# Designing a minibinder against a YdhG-like protein

The target is a YdhG-like domain-containing protein from Actinomycetota.

Target sequence: MSGWGAAPRAPTSCRRCRAPAEGEDMSMSSKDEKNLAQVLDKIAELADPDRSTMQQVHDVIMAAAPGLKPRIWYGMPAYARSASTPALLTLRKDERLNLAITEKAAFRAAGGADGGLMPAAWYFETVDAATEKRITEIVRSVVD

Starting binder sequence: GEEDLRFIEEQFRELMRYMGSPLPLFFRKQREFVREIAERGIDIDEELKERLKELYPDIPPDKKDFLETFAEEVADYRAEQAAQ

Here is the predicted structure of the unmutated complex.
Amino acid sequence: MSGWGAAPRAPTSCRRCRAPAEGEDMSMSSKDEKNLAQVLDKIAELADPDRSTMQQVHDVIMAAAPGLKPRIWYGMPAYARSASTPALLTLRKDERLNLAITEKAAFRAAGGADGGLMPAAWYFETVDAATEKRITEIVRSVVD
Amino acid sequence: GEEDLRFIEEQFRELMRYMGSPLPLFFRKQREFVREIAERGIDIDEELKERLKELYPDIPPDKKDFLETFAEEVADYRAEQAAQ
């Protein structure tokens, strides 16, 4: 009676069709590492509380879409599918902190594109749990 | 050559006038200026970057990577077009 097996939720050949060859090259490129460091350094230049708030948003973006590659883009933190593809998202401090969508992002939030309106930026001062959830949804809509 | 440097300088100078603009306008203008250089087949290599830095010796610290980003955007544009 060795009935405990794999959970029945997994099909017999569950993840093999999605898994790439194991660990092609496991490391980030040195360019990706340099780019990430530059983004973190840029955020660290801000005075608190903007510094901690912007770091929080960066962390939410990376958790929502771990495949995005951060870099500095025209002096601002930015996020793209790879180091050599157009930026999809940017962070900037104007009078307030903001998260912007570039024209290269495809945004398909609820409500569709009917009506001709597309979002460009969200401005924020603090990020509570509801705001983190909203940022996560935005990032996933851009990446998908 | 000197014609390429002058053309790049003109595009870069014009783009710098849009620094601080609302982001949708800046996104559009940077794409336009990048396209003009890329469609001429120009690469902005290290030598050209150094020549351009000589033209703008007082670049503020928050803009020091501006030329680097511009050069990368030109290269990315050319790569994107070659993949079509």

All structures here are computed, so every effect on binding is a prediction rather than a measurement.

## Helices 2 and 4 against the target's strands and loops

Step 1 changes binder helix 2 by L23->S, and the variant is predicted to bind more weakly than the starting design, our first incumbent. Binder L23 rests against target M76, R92 and A100, whereas the serine variant cannot be placed reliably. Serine is probably too small and polar to cover this patch, and leucine stays.

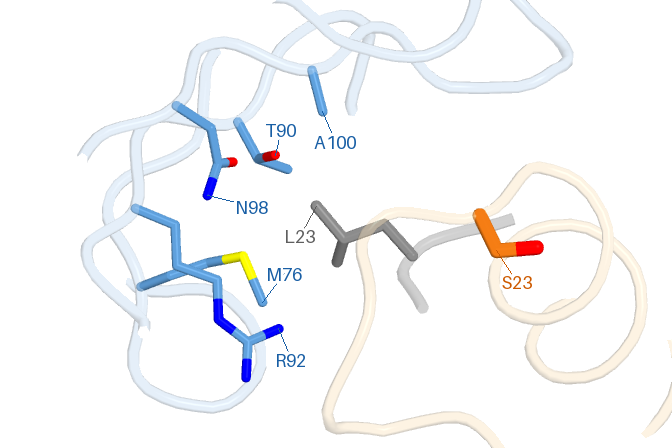
L23->S beside target M76, T90, R92, N98 and A100, with the old side chain gray, the new one orange and target residues blue. Each close-up shows one of several predicted models, with close polar atoms joined by dashes; only those that persist from model to model count as bonds in the text.

Step 2 makes E73->D in helix 4, for a predicted loss. Binder E73 forms a salt bridge with target R71, hydrogen-bonds to target W73 and lies against both W73 and Y74. With aspartate, the binding geometry becomes uncertain. One methylene shorter, it may not reach the same partners in this setting, and it is set aside.

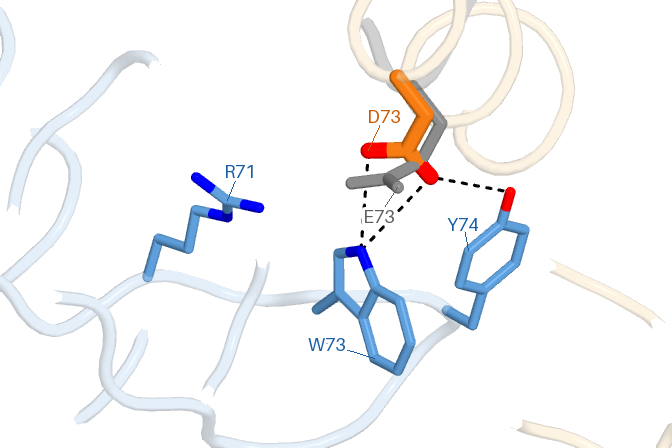
E73->D with target R71, W73 and Y74.

In step 3, D65->I in helix 4 is predicted to destabilize the complex greatly. Binder D65 accepts a hydrogen bond from the backbone of target G75. An isoleucine side chain cannot do so, which may explain why the variant has no dependable position on the target. The incumbent stands.

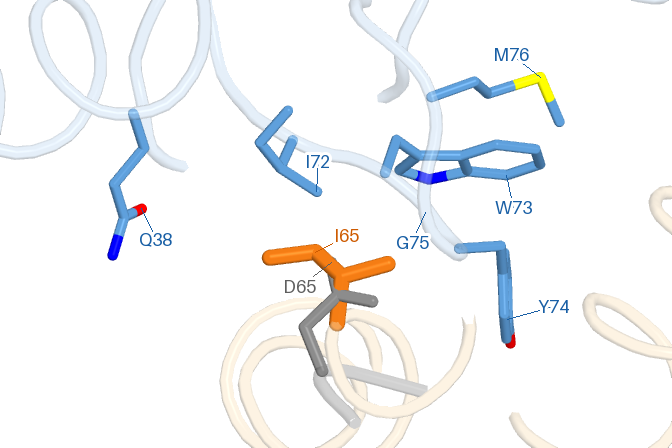
D65->I, laid onto the incumbent's pose, with target Q38, I72, W73, Y74, G75 and M76.

Step 4 tries T69->N, one turn further along, and the predicted effect is strongly negative. Binder T69 nestles against target W73 and Y74 and hydrogen-bonds to the Y74 backbone. Asparagine yields no convincing complex and is dropped. Although it too is polar, its longer, planar amide may not fit where a compact hydroxyl does.

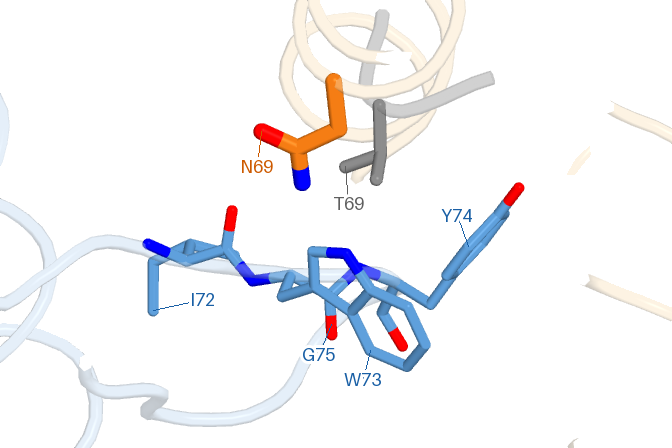
T69->N, overlaid on the incumbent's pose, with target I72, W73, Y74 and G75.

Step 5 combines Q30->E/F70->N, in helices 2 and 4, and brings a large predicted loss. Binder Q30 touches target W73 and Y74 and hydrogen-bonds to the latter, while binder F70 only grazes that tyrosine. The variant's contacts are too uncertain to read. A new charge beside the rings or the loss of a hydrophobic side chain could be responsible, and neither change is kept.

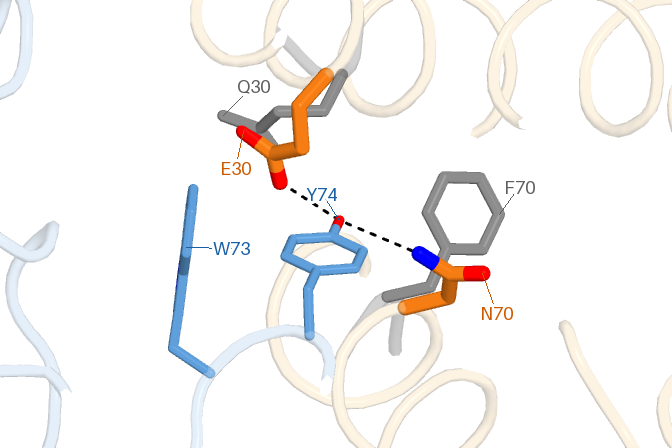
Q30->E/F70->N with target W73 and Y74.

Step 6, D65->L, is expected to reduce affinity sharply. As with isoleucine, the side chain cannot bond to the backbone of target G75, and no clear binding mode emerges. Since leucine suits helices well, the missing polar group is a likelier cause than poor helix formation. Aspartate remains.

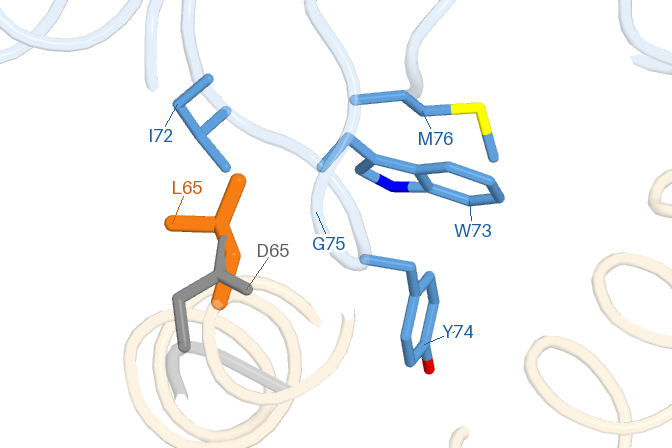
D65->L, laid onto the incumbent's pose, with target I72, W73, Y74, G75 and M76.

Step 7 pairs R31->Y/E80->G, in helices 2 and 4, and predicted binding is essentially unchanged. Target K104 sits near the like charge of binder R31 and forms a salt bridge with binder E80. Neither replacement keeps a lasting contact. Removing a repulsion may offset removing an attraction, or both may matter little here. The incumbent is retained.

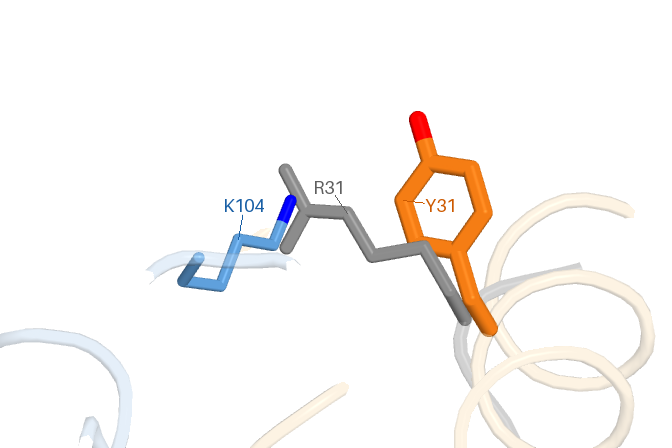
R31->Y with target K104.

With E73->K in step 8, the design is predicted to bind far more weakly. The change puts a positive charge where binder E73 pairs with target R71, and removes the acceptor for the hydrogen bond to target W73. Repulsion is a plausible cause, although the modelled complex is too uncertain to show it. Lysine is discarded.

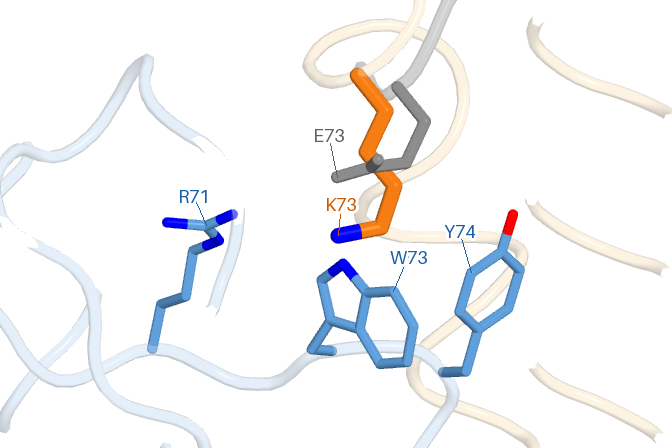
E73->K, overlaid on the incumbent's pose, with target R71, W73 and Y74.

Step 9 introduces D65->R, with a strongly negative predicted effect. The variant finds no reliable placement and is dropped. Arginine is polar, but like isoleucine and leucine it has no side-chain acceptor for the backbone of target G75. Together, these replacements suggest that the site prefers a small acceptor.

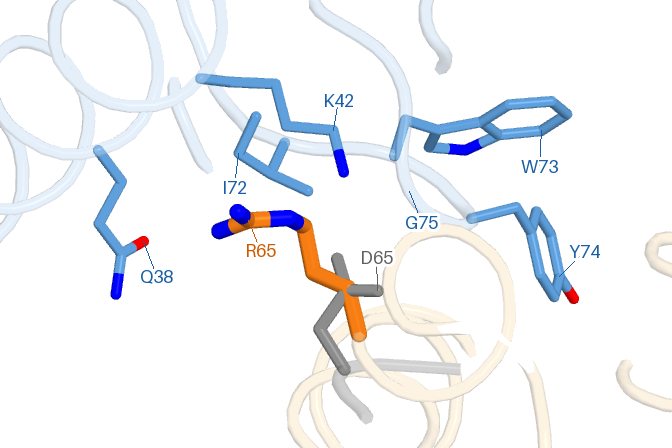
D65->R, laid onto the incumbent's pose, with target Q38, K42, I72, W73, Y74 and G75.

## The surfaces around target R92 and Y74

Step 10 makes S21->A in the loop between binder helices 1 and 2, for a predicted gain. Both residues hydrogen-bond to target R92 through their backbone, so the contacts do not explain the difference. The A21 design becomes the incumbent.

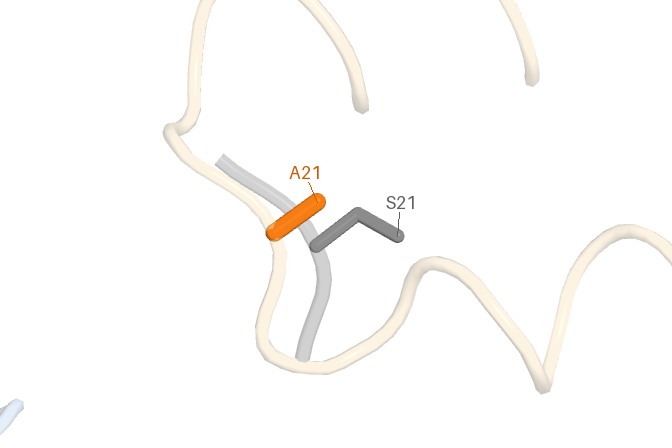
S21->A, with no target residue near enough to be drawn.

In step 11, F66->H/T69->S in helix 4 is predicted to stabilize the complex. Binder H66 preserves phenylalanine's contact with target Y74 and adds a hydrogen bond to its backbone. Binder S69 keeps threonine's bond to that backbone but gives up contact with target W73.

Elsewhere, binder M16 meets target Y74, binder E72 pairs with target R71 and binder D76 reaches target P86, while binder F26 leaves target W73. Satisfying more of the target loop's polar backbone may be the benefit, though neither change can be credited alone. Both are carried forward.

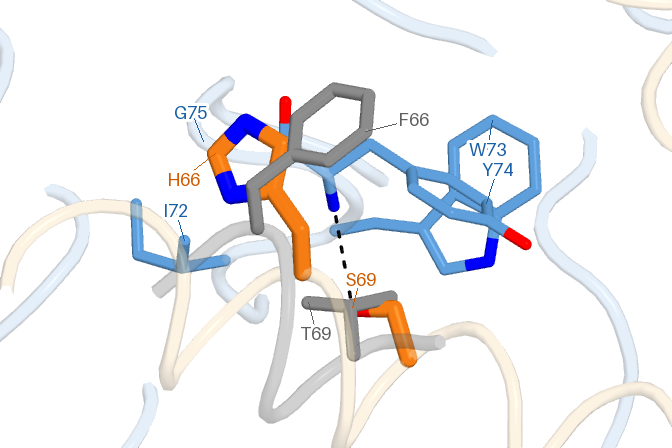
F66->H/T69->S with target I72, W73, Y74 and G75.

Step 12 tests M19->K/E80->A, in helices 1 and 4, and is expected to reduce affinity greatly. In the incumbent, binder M19 leans on target Y74 and bonds through its backbone to target R92, while binder E80 pairs with target K104. Neither new residue holds a contact, and both are rejected. Step 7 tolerates losing E80, which casts suspicion on the lysine without isolating it.

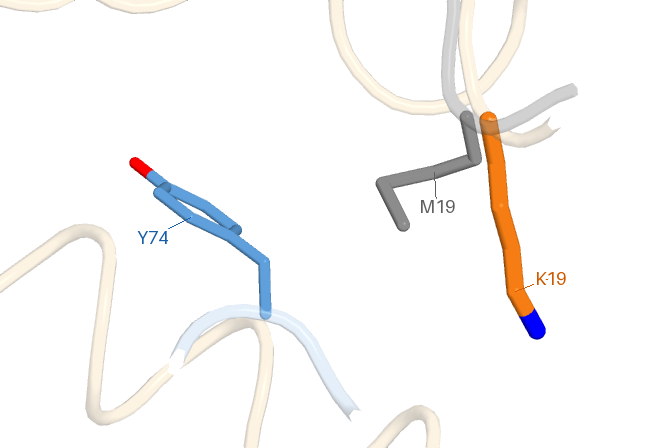
M19->K with target Y74.

## The surfaces around target E103, W73 and P86

Step 13 makes R31->H in helix 2, and the predicted loss is large. Binder R31 now forms a salt bridge with target E103, which the shorter, mostly neutral histidine does not maintain. Target Y74 also loses its contact with binder M19 and its hydrogen bond with binder Q30. New contacts from binder F27 to target M76 and from binder D76 to target K104 apparently do not compensate. Arginine stays, and its acquired partner may explain the contrast with step 7.

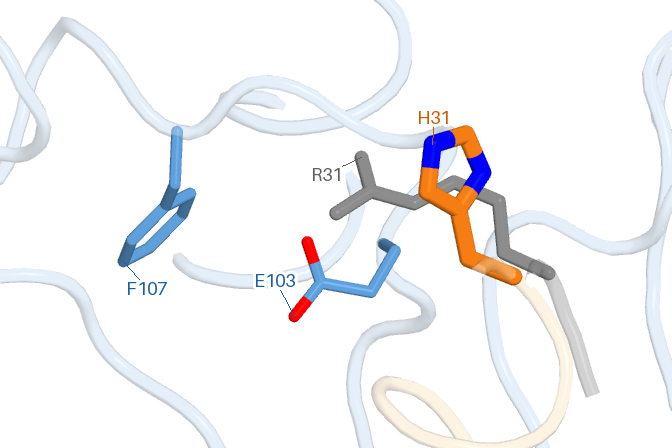
R31->H with target E103 and F107.

Step 14 applies F26->W/R28->A/E73->S across helices 2 and 4, and the variant is predicted to bind much more weakly. Binder F26 lies against target Y74 and M76, binder R28 pairs with target E103, and binder E73 hydrogen-bonds to target W73. No trustworthy arrangement emerges for the variant. Added bulk, lost polar contacts or both could be to blame, and the incumbent stands.

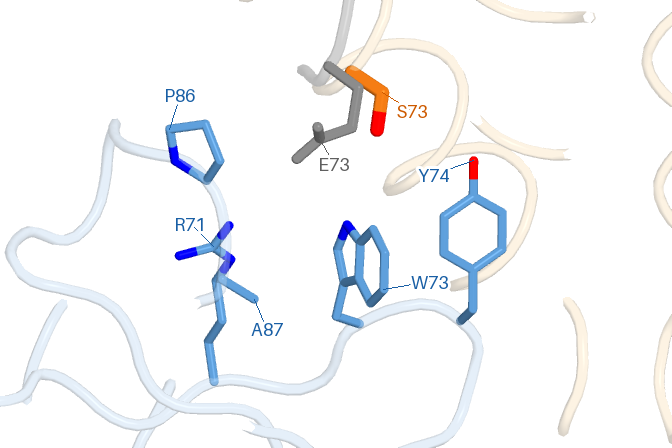
E73->S with target R71, W73, Y74, P86 and A87.

Step 15 applies Q30->R/Y56->L/E72->L, and the predicted effect is positive. In helix 2, binder R30 trades glutamine's contacts with target Y74 for packing against target W73 and a salt bridge to target E103. In helix 4, binder L72 abandons glutamate's bridge to target R71 and settles against target S84, T85 and P86. Binder loop position 56 has no persistent contact with either residue in place.

Binder R31 also packs against target E103, binder D76 pairs with target K104, and binder E73 moves its hydrogen bond from target W73 to Y74. Binder M16 and P24 lose touch with target Y74 and A120, respectively. Arginine's long stem and charged tip seem suited to a ring beside an acid, but the predicted gain belongs to the whole set, which enters the incumbent.

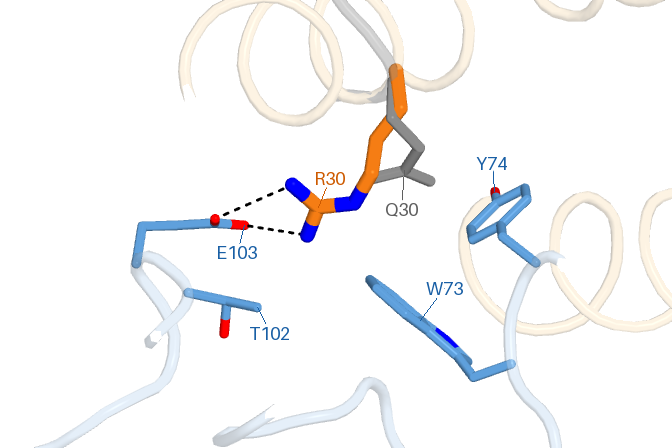
Q30->R with target W73, Y74, T102 and E103.

In step 16, L15->F/D65->A/E73->Y, in helices 1 and 4, is predicted to destabilize the complex severely. Binder L15 touches target Y74, binder D65 now touches target I72, and binder E73 sits among target W73, Y74 and P86. The variant cannot be positioned with confidence and is discarded. Two new rings may crowd the target's aromatic pair, although losing the aspartate could also contribute.

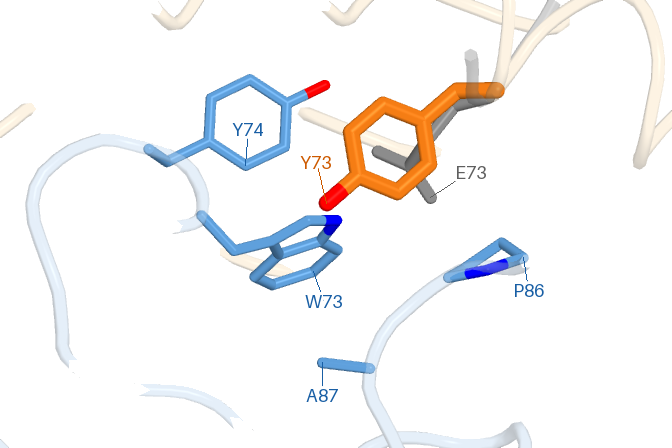
E73->Y, overlaid on the incumbent's pose, with target W73, Y74, P86 and A87.

Step 17 tries F70->L in helix 4, and the predicted effect is neutral. Either side chain merely brushes target Y74. Binder D65 loses contact with target I72, and binder H66 loses its bond to the target Y74 backbone, suggesting that neither interaction is essential at this stage. Phenylalanine is retained.

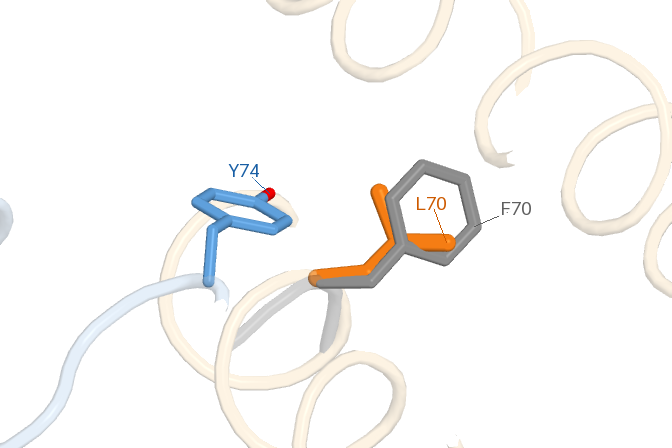
F70->L with target Y74.

Step 18 returns to E73->D, and the design is predicted to bind more tightly. Binder E73 now lies close to the like charge of target E103. Aspartate avoids that approach, keeps the packing against target W73, Y74 and P86, and hydrogen-bonds to both aromatic residues. Binder M16, P24 and F27 gain contacts with target Y74, A120 and M76, respectively, while F27 leaves target A100 and binder H66 loses its bond to the target Y74 backbone.

The change is adopted. In step 2, glutamate has a salt bridge with target R71 to lose, whereas here the same shortening probably relieves a repulsion.

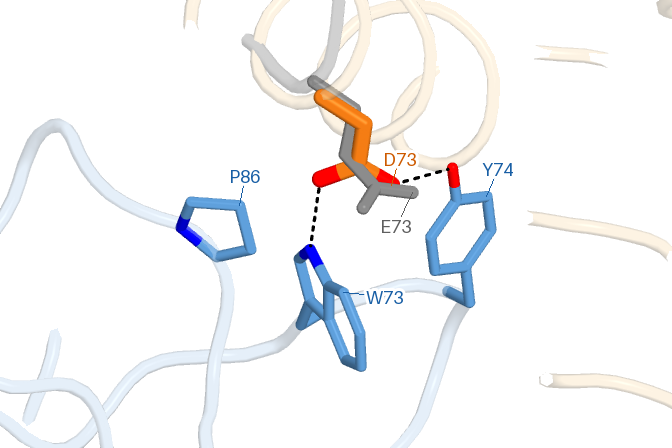
E73->D with target W73, Y74 and P86.

## The whole interface

The best design overall carries S21->A/Q30->R/Y56->L/F66->H/T69->S/E72->L/E73->D and is predicted to bind far more tightly than the start, in a confidently modelled complex.

Final binder sequence: GEEDLRFIEEQFRELMRYMGAPLPLFFRKRREFVREIAERGIDIDEELKERLKELLPDIPPDKKDHLESFALDVADYRAEQAAQ

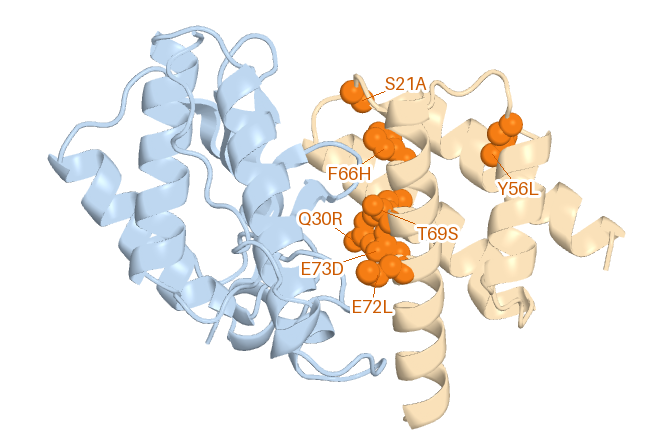
The final complex, with the target pale blue, the binder pale orange and side chains that differ from the start as orange spheres.

The predictions favor a binder that surrounds target W73 and Y74. Binder L15, M16, M19, F26 and F27 supply nonpolar cover, H66 adds a ring against target Y74, and the short polar side chains of S69 and D73 supply hydrogen bonds. On the flanks, the favored design has leucine at binder position 23 against target M76, R92 and A100, and at position 72 against target S84 to P86. Its charges are complementary, with binder R30 and R31 beside target E103, and binder D76 and E80 paired with target K104.

In the binder, the predictions disfavor serine at 23, histidine at 31, asparagine at 69, lysine at 73, and bulky hydrophobic or positive replacements for D65, at least in the starting context. They favor an acid at binder position 73, with a length that depends on its surroundings: glutamate when it pairs with target R71, and aspartate when target E103 lies close.